A nanobody on the surface of a bacterial four helix bundle protein

The surface we are looking at belongs to a bacterial four helix bundle protein. It spans parts of two helices and the loops beside them, with a mix of charged, polar and hydrophobic side chains, and our binder is a nanobody of 123 residues that covers it. All the structures and binding effects here are computed, and none is measured.

Here is the target: MNFEHLDVWKRSVKLSCEIYKSTANLKDYGFRDQLTRSALSVPSNIAEGVCRESFKEKSRFIDIARASLGEARTQIYIGDEIGYLPKGISQVWVLETKELAAMLTSLKNRFDSA

And here is the starting nanobody: EVQLVESGGGLVQPGRSLTLSCAASGFTVSNYANGWYRQAPGKQRELVAAILGDRTAYADSVKGRFTISRDNAKNSIYLQMNSLRPEDTALYYCAIELLGGAVPGSRHPVYYWGQGTQVTVSS

Co-folded model of the target and the binder:
Amino acid sequence: MNFEHLDVWKRSVKLSCEIYKSTANLKDYGFRDQLTRSALSVPSNIAEGVCRESFKEKSRFIDIARASLGEARTQIYIGDEIGYLPKGISQVWVLETKELAAMLTSLKNRFDSA
Amino acid sequence: EVQLVESGGGLVQPGRSLTLSCAASGFTVSNYANGWYRQAPGKQRELVAAILGDRTAYADSVKGRFTISRDNAKNSIYLQMNSLRPEDTALYYCAIELLGGAVPGSRHPVYYWGQGTQVTVSS
Repeated sequence: MNFEHLDVWKRSVKLSCEIYKSTANLKDYGFRDQLTRSALSVPSNIAEGVCRESFKEKSRFIDIARASLGEARTQIYIGDEIGYLPKGISQVWVLETKELAAMLTSLKNRFDSA
Repeated sequence: EVQLVESGGGLVQPGRSLTLSCAASGFTVSNYANGWYRQAPGKQRELVAAILGDRTAYADSVKGRFTISRDNAKNSIYLQMNSLRPEDTALYYCAIELLGGAVPGSRHPVYYWGQGTQVTVSS
């Protein structure tokens, strides 16, 4: 399975890129670095999981990717609240993190059943 | 110059439908996040719907009844409002939301707003 063909990977890459661009000029470097790191970890762990040989290891990395979505979603809620992020973009990103998490749950179940 | 012109508002009975339009100039709407917001008398402006690329999001109060869309050829943003309720009565604004760094010197996201179109839902 080539991770580049997975919709969940493609969408998580796009989300990560959008977050980098949106936060590029924030002066709160701590917040920016945390959010961009959390978002970047999602596609990185999807790719690493797919590249592992055992289904147990595949599933473990997918679980790590899901956890990174939870971190990113929390940080997006905070960014919205403190006025770093526009309301519309924030809600679109929150929804995207929820959809990606659901897709990763399905992928993890596939690996757990293999 | 950036201009956003809303239209399509009016007085309608509960249960009816309206389509709001927002014609944009000075920006290509597909390059940015777009939103519809509303403000009822005495209340804060609130997000109704947003679109970024192919992704959309809605306020819980309008989910299933309202649909945001974009026509890139007309550089326009739409809000289809079905099953209208008195609680939907508000001044409706379209917005363009710019990512940080899209405006030189900007350190935070920037909004561009239209002047609004009134929607009144009353018996």

Numbering runs sequentially along each chain, with no antibody scheme. At the outset, the binder's CDR3 lies across the target loop around Pro86, while CDR2 meets the following helix near Val92. Each step is made on the best design so far, which we call the reference, and is compared with it.

We begin with E97Y. In this binder, the change is predicted to reduce binding sharply. Glu97, in CDR3, rests against target Pro86 and Gly88 and hydrogen bonds to the backbone of Gly88 and Ile89. These sit at the start of a helix, where exposed amide groups suit a carboxylate. Tyrosine packs there but makes neither bond, and new hydrogen bonds elsewhere apparently cannot compensate.

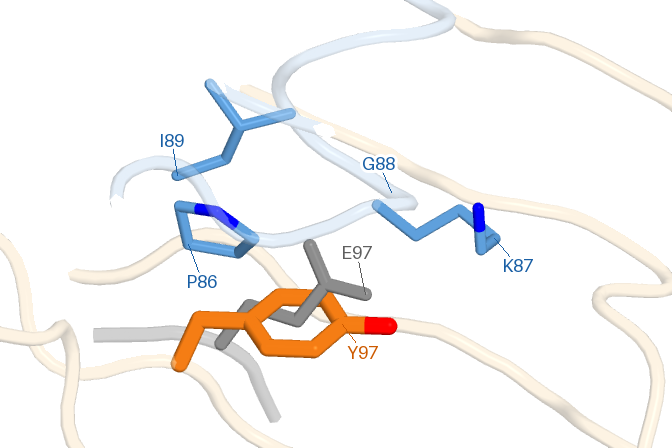
E97Y is shown with the old side chain in gray, the new one in orange, and target Pro86, Lys87, Gly88 and Ile89 in blue. These views use one predicted model apiece and draw its polar contacts as dashes; a bond that most other predictions lack is treated as absent in the text.

If the binder takes on E97I, its engagement with the target will likely be severely impaired. Isoleucine touches target Pro86 and Ile89, but its hydrocarbon side chain cannot hydrogen bond. The same two bonds disappear, which suggests that packing alone is a poor substitute.

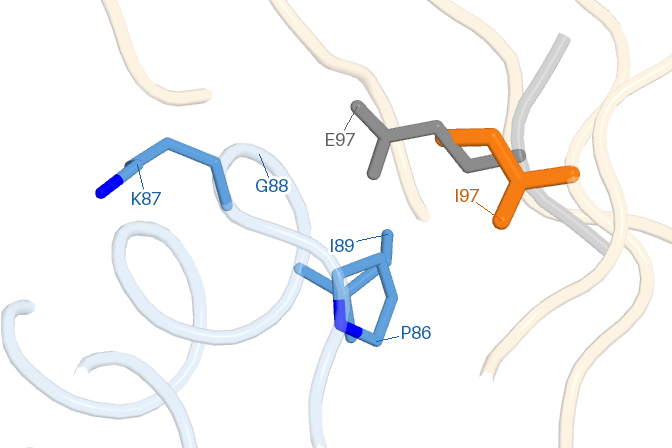
E97I appears beside target residues Pro86 through Ile89.

What happens to predicted binding with R55N/R107K/Y111E is that it goes down. Arg55, in CDR2, forms salt bridges with target Glu18 and Glu96, which the short, neutral asparagine hardly reaches. In CDR3, Lys107 only grazes target Lys27, where arginine packed, and Glu111 gives up the tyrosine's packing on target Pro86 and its bond to the Lys87 backbone. Any of these losses could contribute.

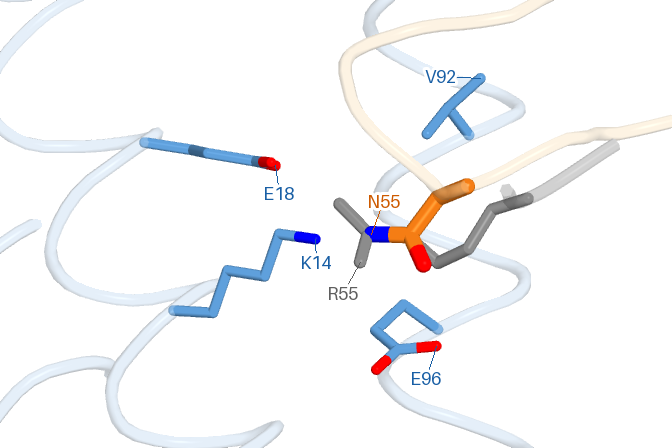
R55N is drawn with target Lys14, Glu18, Val92 and Glu96.

Once L52V is made, the binder is expected to grip the target about as tightly as the reference does. Leucine at this CDR2 position leans on target Val92, and valine touches both Val92 and Ile89. Either hydrophobic side chain seems adequate in this setting, and Leu52 stays.

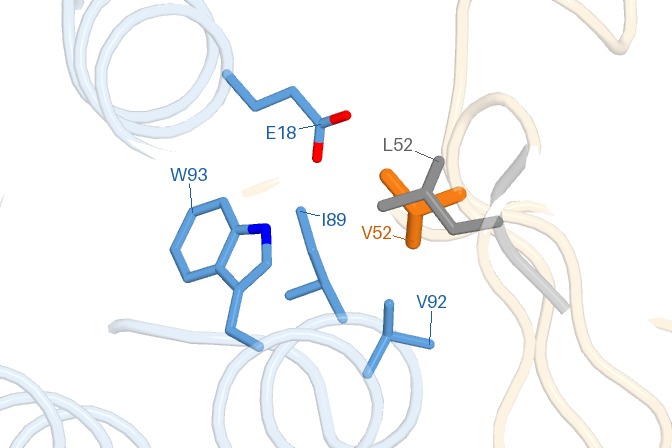
L52V sits among target Glu18, Ile89, Val92 and Trp93.

The R55E/L99R/G100E variant is set against the reference, and its computed binding is far inferior. No reliable pose emerges, so we can reason only from the old contacts. Glu55 would face the target's Glu18 and Glu96, turning attraction into repulsion. Arg99 would bring charge where leucine lies against target Ser22 and Ile89, and Glu100 would add a side chain near target Asn25.

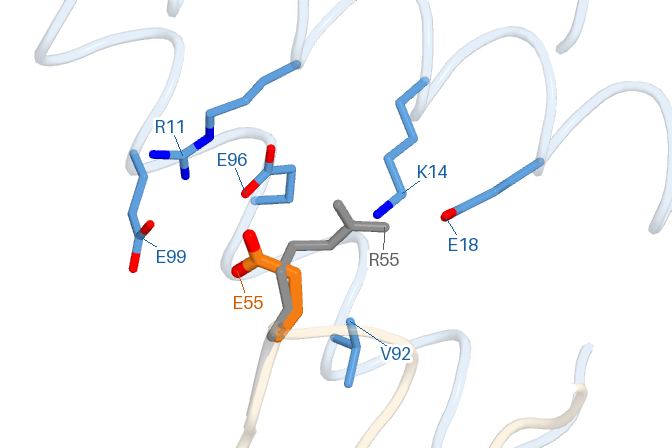
R55E, laid onto the reference pose, is shown near target Arg11, Lys14, Glu18 and Glu96.

In this binder, R55E/E97M/G100Y greatly reduces predicted binding. Again the complex cannot be placed with confidence. The charge reversal at binder position 55 recurs, methionine lacks the carboxylate that bonds to the target backbone, and tyrosine adds bulk near target Asn25. We cannot separate their effects.

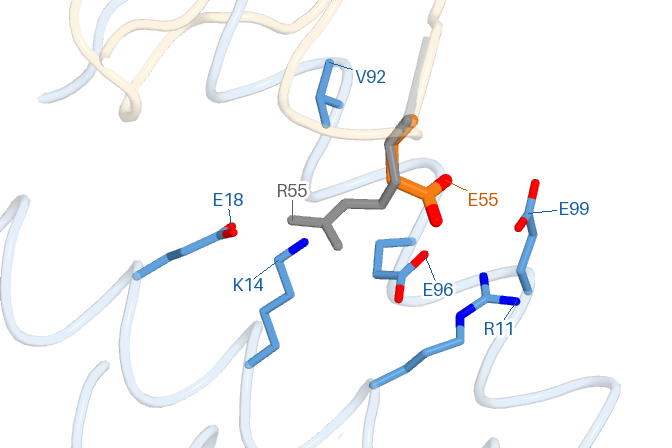
R55E from this variant is superimposed on the reference pose, with target Glu18, Val92 and Glu96 nearby.

If the binder takes on G101T, its engagement will likely be preserved. Gly101, in CDR3, only brushes target Asn25. Threonine packs against target Thr23 and Asn25, and its backbone hydrogen bonds to the latter. The extra contact brings no clear advantage, so the glycine remains.

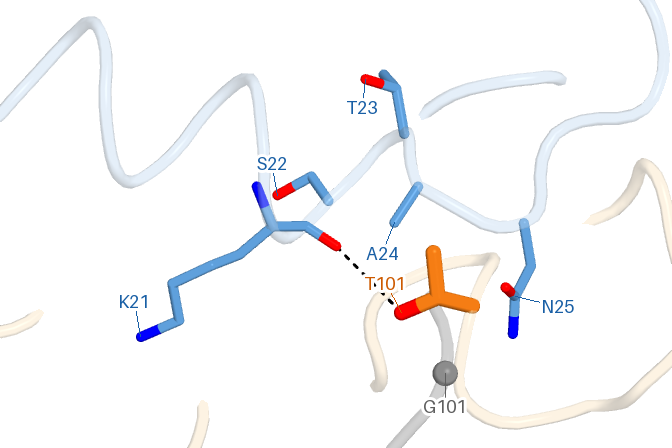
G101T is shown alongside target residues Lys21 through Asn25.

What happens to modelled binding with A33G is that it goes up. Ala33, in CDR1, presses on target Ile89, whereas glycine scarcely meets it. The backbone of binder Tyr58 also gains a hydrogen bond to target Gln91, although that bond appeared with L52V to no benefit. Perhaps removing the methyl group lets the surfaces settle together more easily. A33G is carried into the new reference.

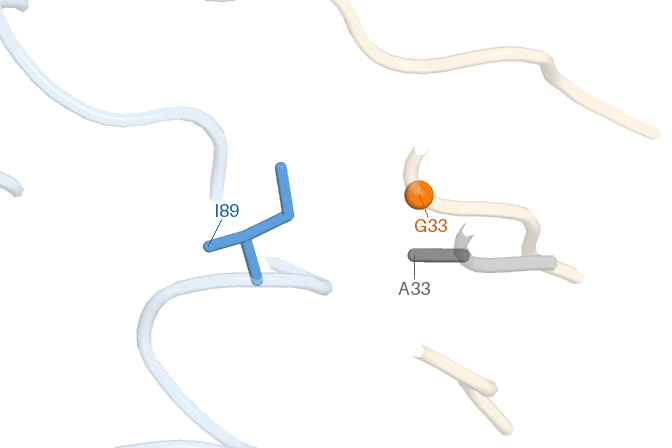
A33G is drawn opposite target Ile89.

Once G33Y is made, the binder is predicted to hold the target far more loosely than the reference does. Where glycine left room, the ring contacts target Gly88, Ile89 and Val92. Meanwhile binder Arg55 loses its salt bridge to target Glu96, and binder Glu97 no longer packs against target Gly88. Bulk probably displaces these neighbours, which fits the order of glycine, then alanine, then tyrosine. We keep Gly33.

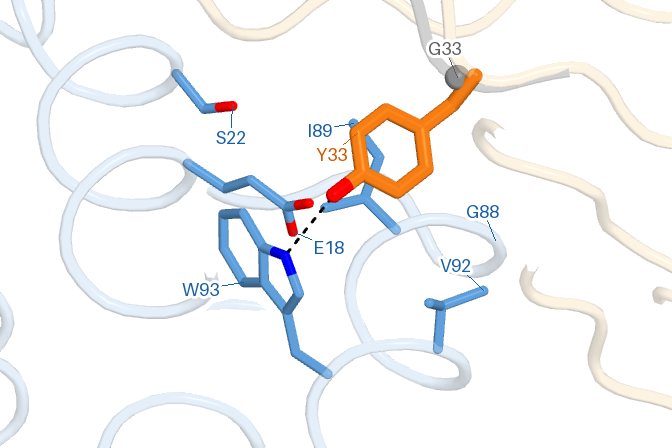
G33Y appears with target Gly88, Ile89, Val92 and Trp93.

Set against the reference, the L99P/A102V/H108Y variant shows superior predicted binding. All three changes are in CDR3. In the current reference, Leu99 touches target Ser22, Thr23, Leu85 and Pro86; proline keeps Ser22 and Pro86 and may stiffen the binder's loop. Val102 has no lasting contact, where alanine skimmed target Asn25. Tyr108 lies against target Tyr84, where histidine only grazed Gly83. Loop rigidity and aromatic packing are both plausible reasons, but neither is isolated. All three changes join the reference.

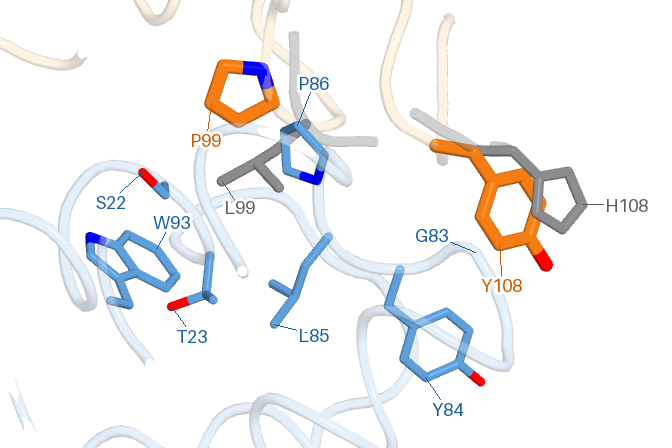
L99P and H108Y are shown with target Ser22, Thr23 and Gly83 through Pro86.

In this binder, Y111W reduces computed binding. Tyr111, in CDR3, hydrogen bonds to the backbone of target Lys87. Tryptophan rests on target Pro86 but loses that bond, so the tyrosine's hydroxyl seems worth more than a larger ring. Tyr111 stays.

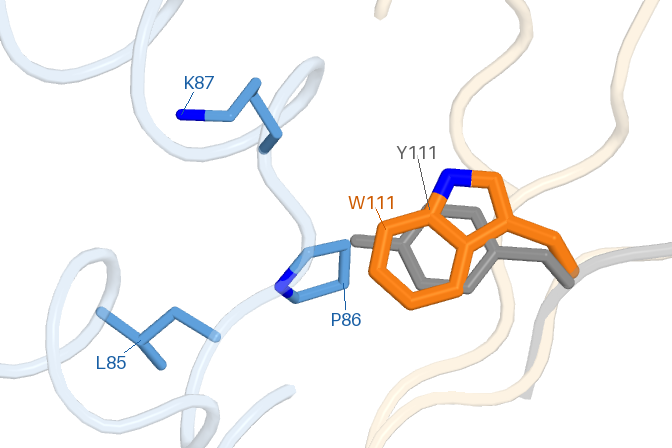
Y111W lies beside target Leu85, Pro86 and Lys87.

If the binder takes on L52I, its engagement is expected to be impaired. By now Leu52 contacts target Ile89, Val92 and Trp93. Isoleucine trades Trp93 for the charged Glu18, and binder Arg55 loses its bridge to target Glu96. Valine, which also branches close to the backbone, was tolerated in an earlier reference, so the cause may be isoleucine's particular fit in this one. The leucine is retained.

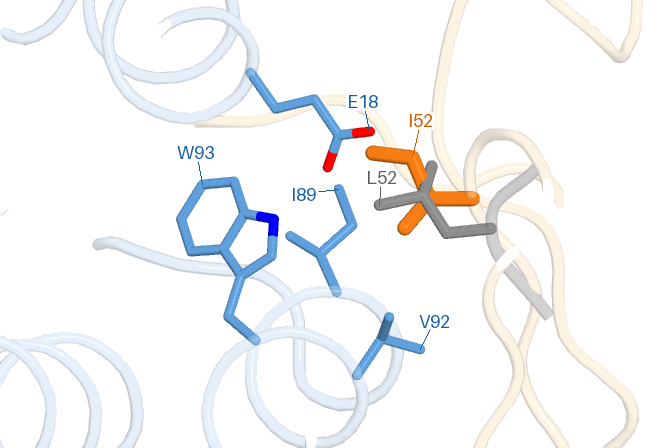
L52I is drawn among target Glu18, Ile89, Val92 and Trp93.

With A57I, what happens to predicted binding is that it falls steeply. Ala57, in CDR2, sits against target Gln91 and Val92. Isoleucine keeps both and adds Leu95, so the contacts alone do not explain the drop. There may be too little room against this helix for a larger side chain.

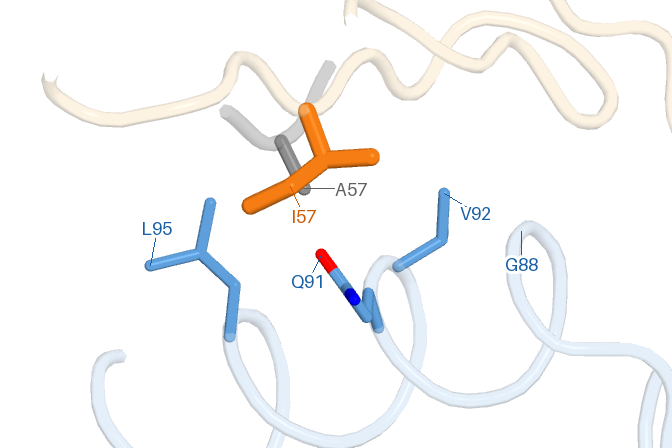
A57I faces target Gly88, Gln91, Val92 and Leu95.

Once A57K is made, the binder is expected to grip the target much more loosely than the reference does. There is no trustworthy pose to inspect. A long, charged side chain replaces a methyl group against target Gln91 and Val92, and taken with isoleucine, this suggests a size limit. Ala57 stays.

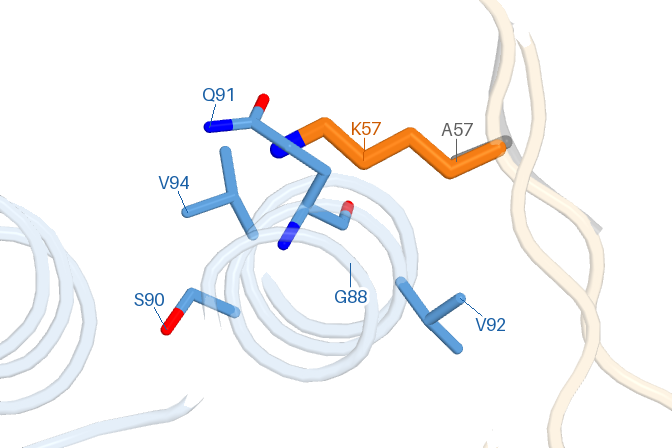
A57K, placed on the reference pose, is shown with target Gly88, Ser90, Gln91, Val92 and Val94.

The E97H/G100A/Y108G variant is compared with the reference, and its modelled binding is far inferior. His97 packs at the start of the target helix without glutamate's bonds to Gly88 and Ile89. Gly108 gives up the ring that met target Tyr84, and binder Pro109 loses that contact too. Ala100 gains packing and a backbone hydrogen bond with the same tyrosine, apparently too little to offset the losses.

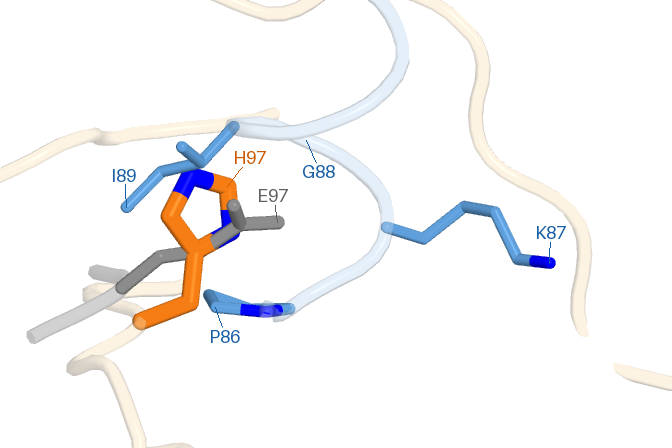
E97H appears next to target Pro86, Lys87, Gly88 and Ile89.

In this binder, E97H alone is predicted to reduce binding greatly, and it yields no dependable pose. Histidine is therefore enough to cause a large loss without the other two changes. As with tyrosine and isoleucine, the likely reason is the missing carboxylate, and Glu97 remains.

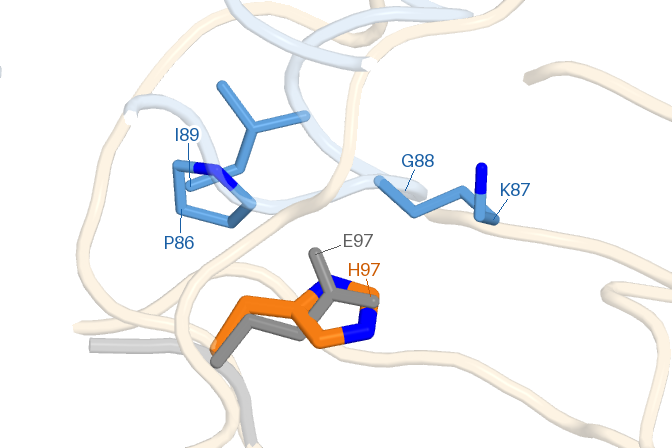
E97H is overlaid on the reference pose beside target residues Pro86 through Ile89.

If the binder takes on P109A, its engagement with the target will likely be enhanced. Pro109, in CDR3, lies along target Gly83 through Pro86. Alanine keeps only the packing on Pro86, but it has the amide hydrogen that proline lacks, and its backbone now bonds to that of target Gly83. Binder Gly100 also gains a backbone bond to target Leu26, while binder Pro99 and Arg55 add packing on target Ile89 and Glu18, respectively. Better backbone pairing plausibly outweighs the lost packing, including that of binder Leu52 on target Val92. The change is kept.

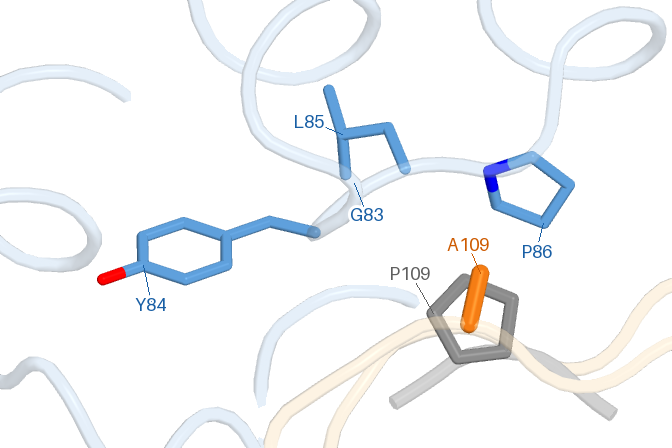
P109A is shown with target Gly83, Tyr84, Leu85 and Pro86.

The best design overall carries A33G/L99P/A102V/H108Y/P109A. Its predicted binding is far better than that of the start, and its interface is modelled with confidence.

Here is its sequence: EVQLVESGGGLVQPGRSLTLSCAASGFTVSNYGNGWYRQAPGKQRELVAAILGDRTAYADSVKGRFTISRDNAKNSIYLQMNSLRPEDTALYYCAIELPGGVVPGSRYAVYYWGQGTQVTVSS

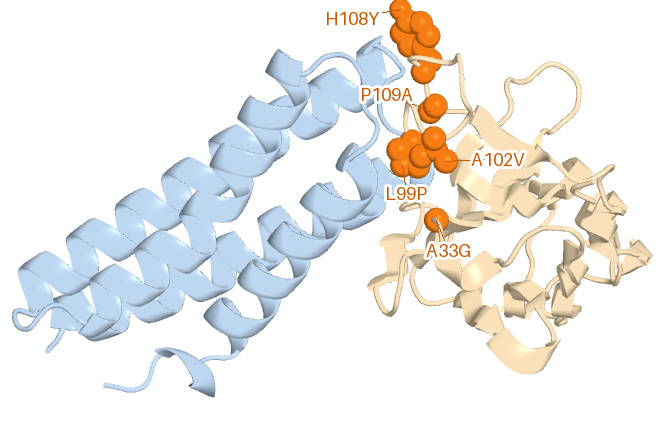
The whole final complex has the target in pale blue and the binder in pale orange, with side chains that differ from the start as orange spheres.

So what does this target want from a binder? The predictions most clearly favor glutamate at binder position 97, bonded to the backbone of target Gly88 and Ile89, with tyrosine at 111 bonding to the backbone of neighbouring Lys87. They also favor arginine at 55, between target Glu18 and Glu96, though it was only ever replaced alongside other changes.

Against the target helix, they favor small binder residues, glycine at 33 and alanine at 57, with leucine at 52 reaching target Ile89 and Trp93. Along the target loop, they favor alanine at 109, whose backbone can pair with target Gly83. Binder Pro99 and Tyr108 pack there too, with support only as a group that includes Val102.

They disfavor bulk at binder positions 33 and 57, isoleucine at 52 and, probably, negative charge at 55. Above all, they disfavor giving up the hydrogen bonds to the start of the target helix in exchange for more packing.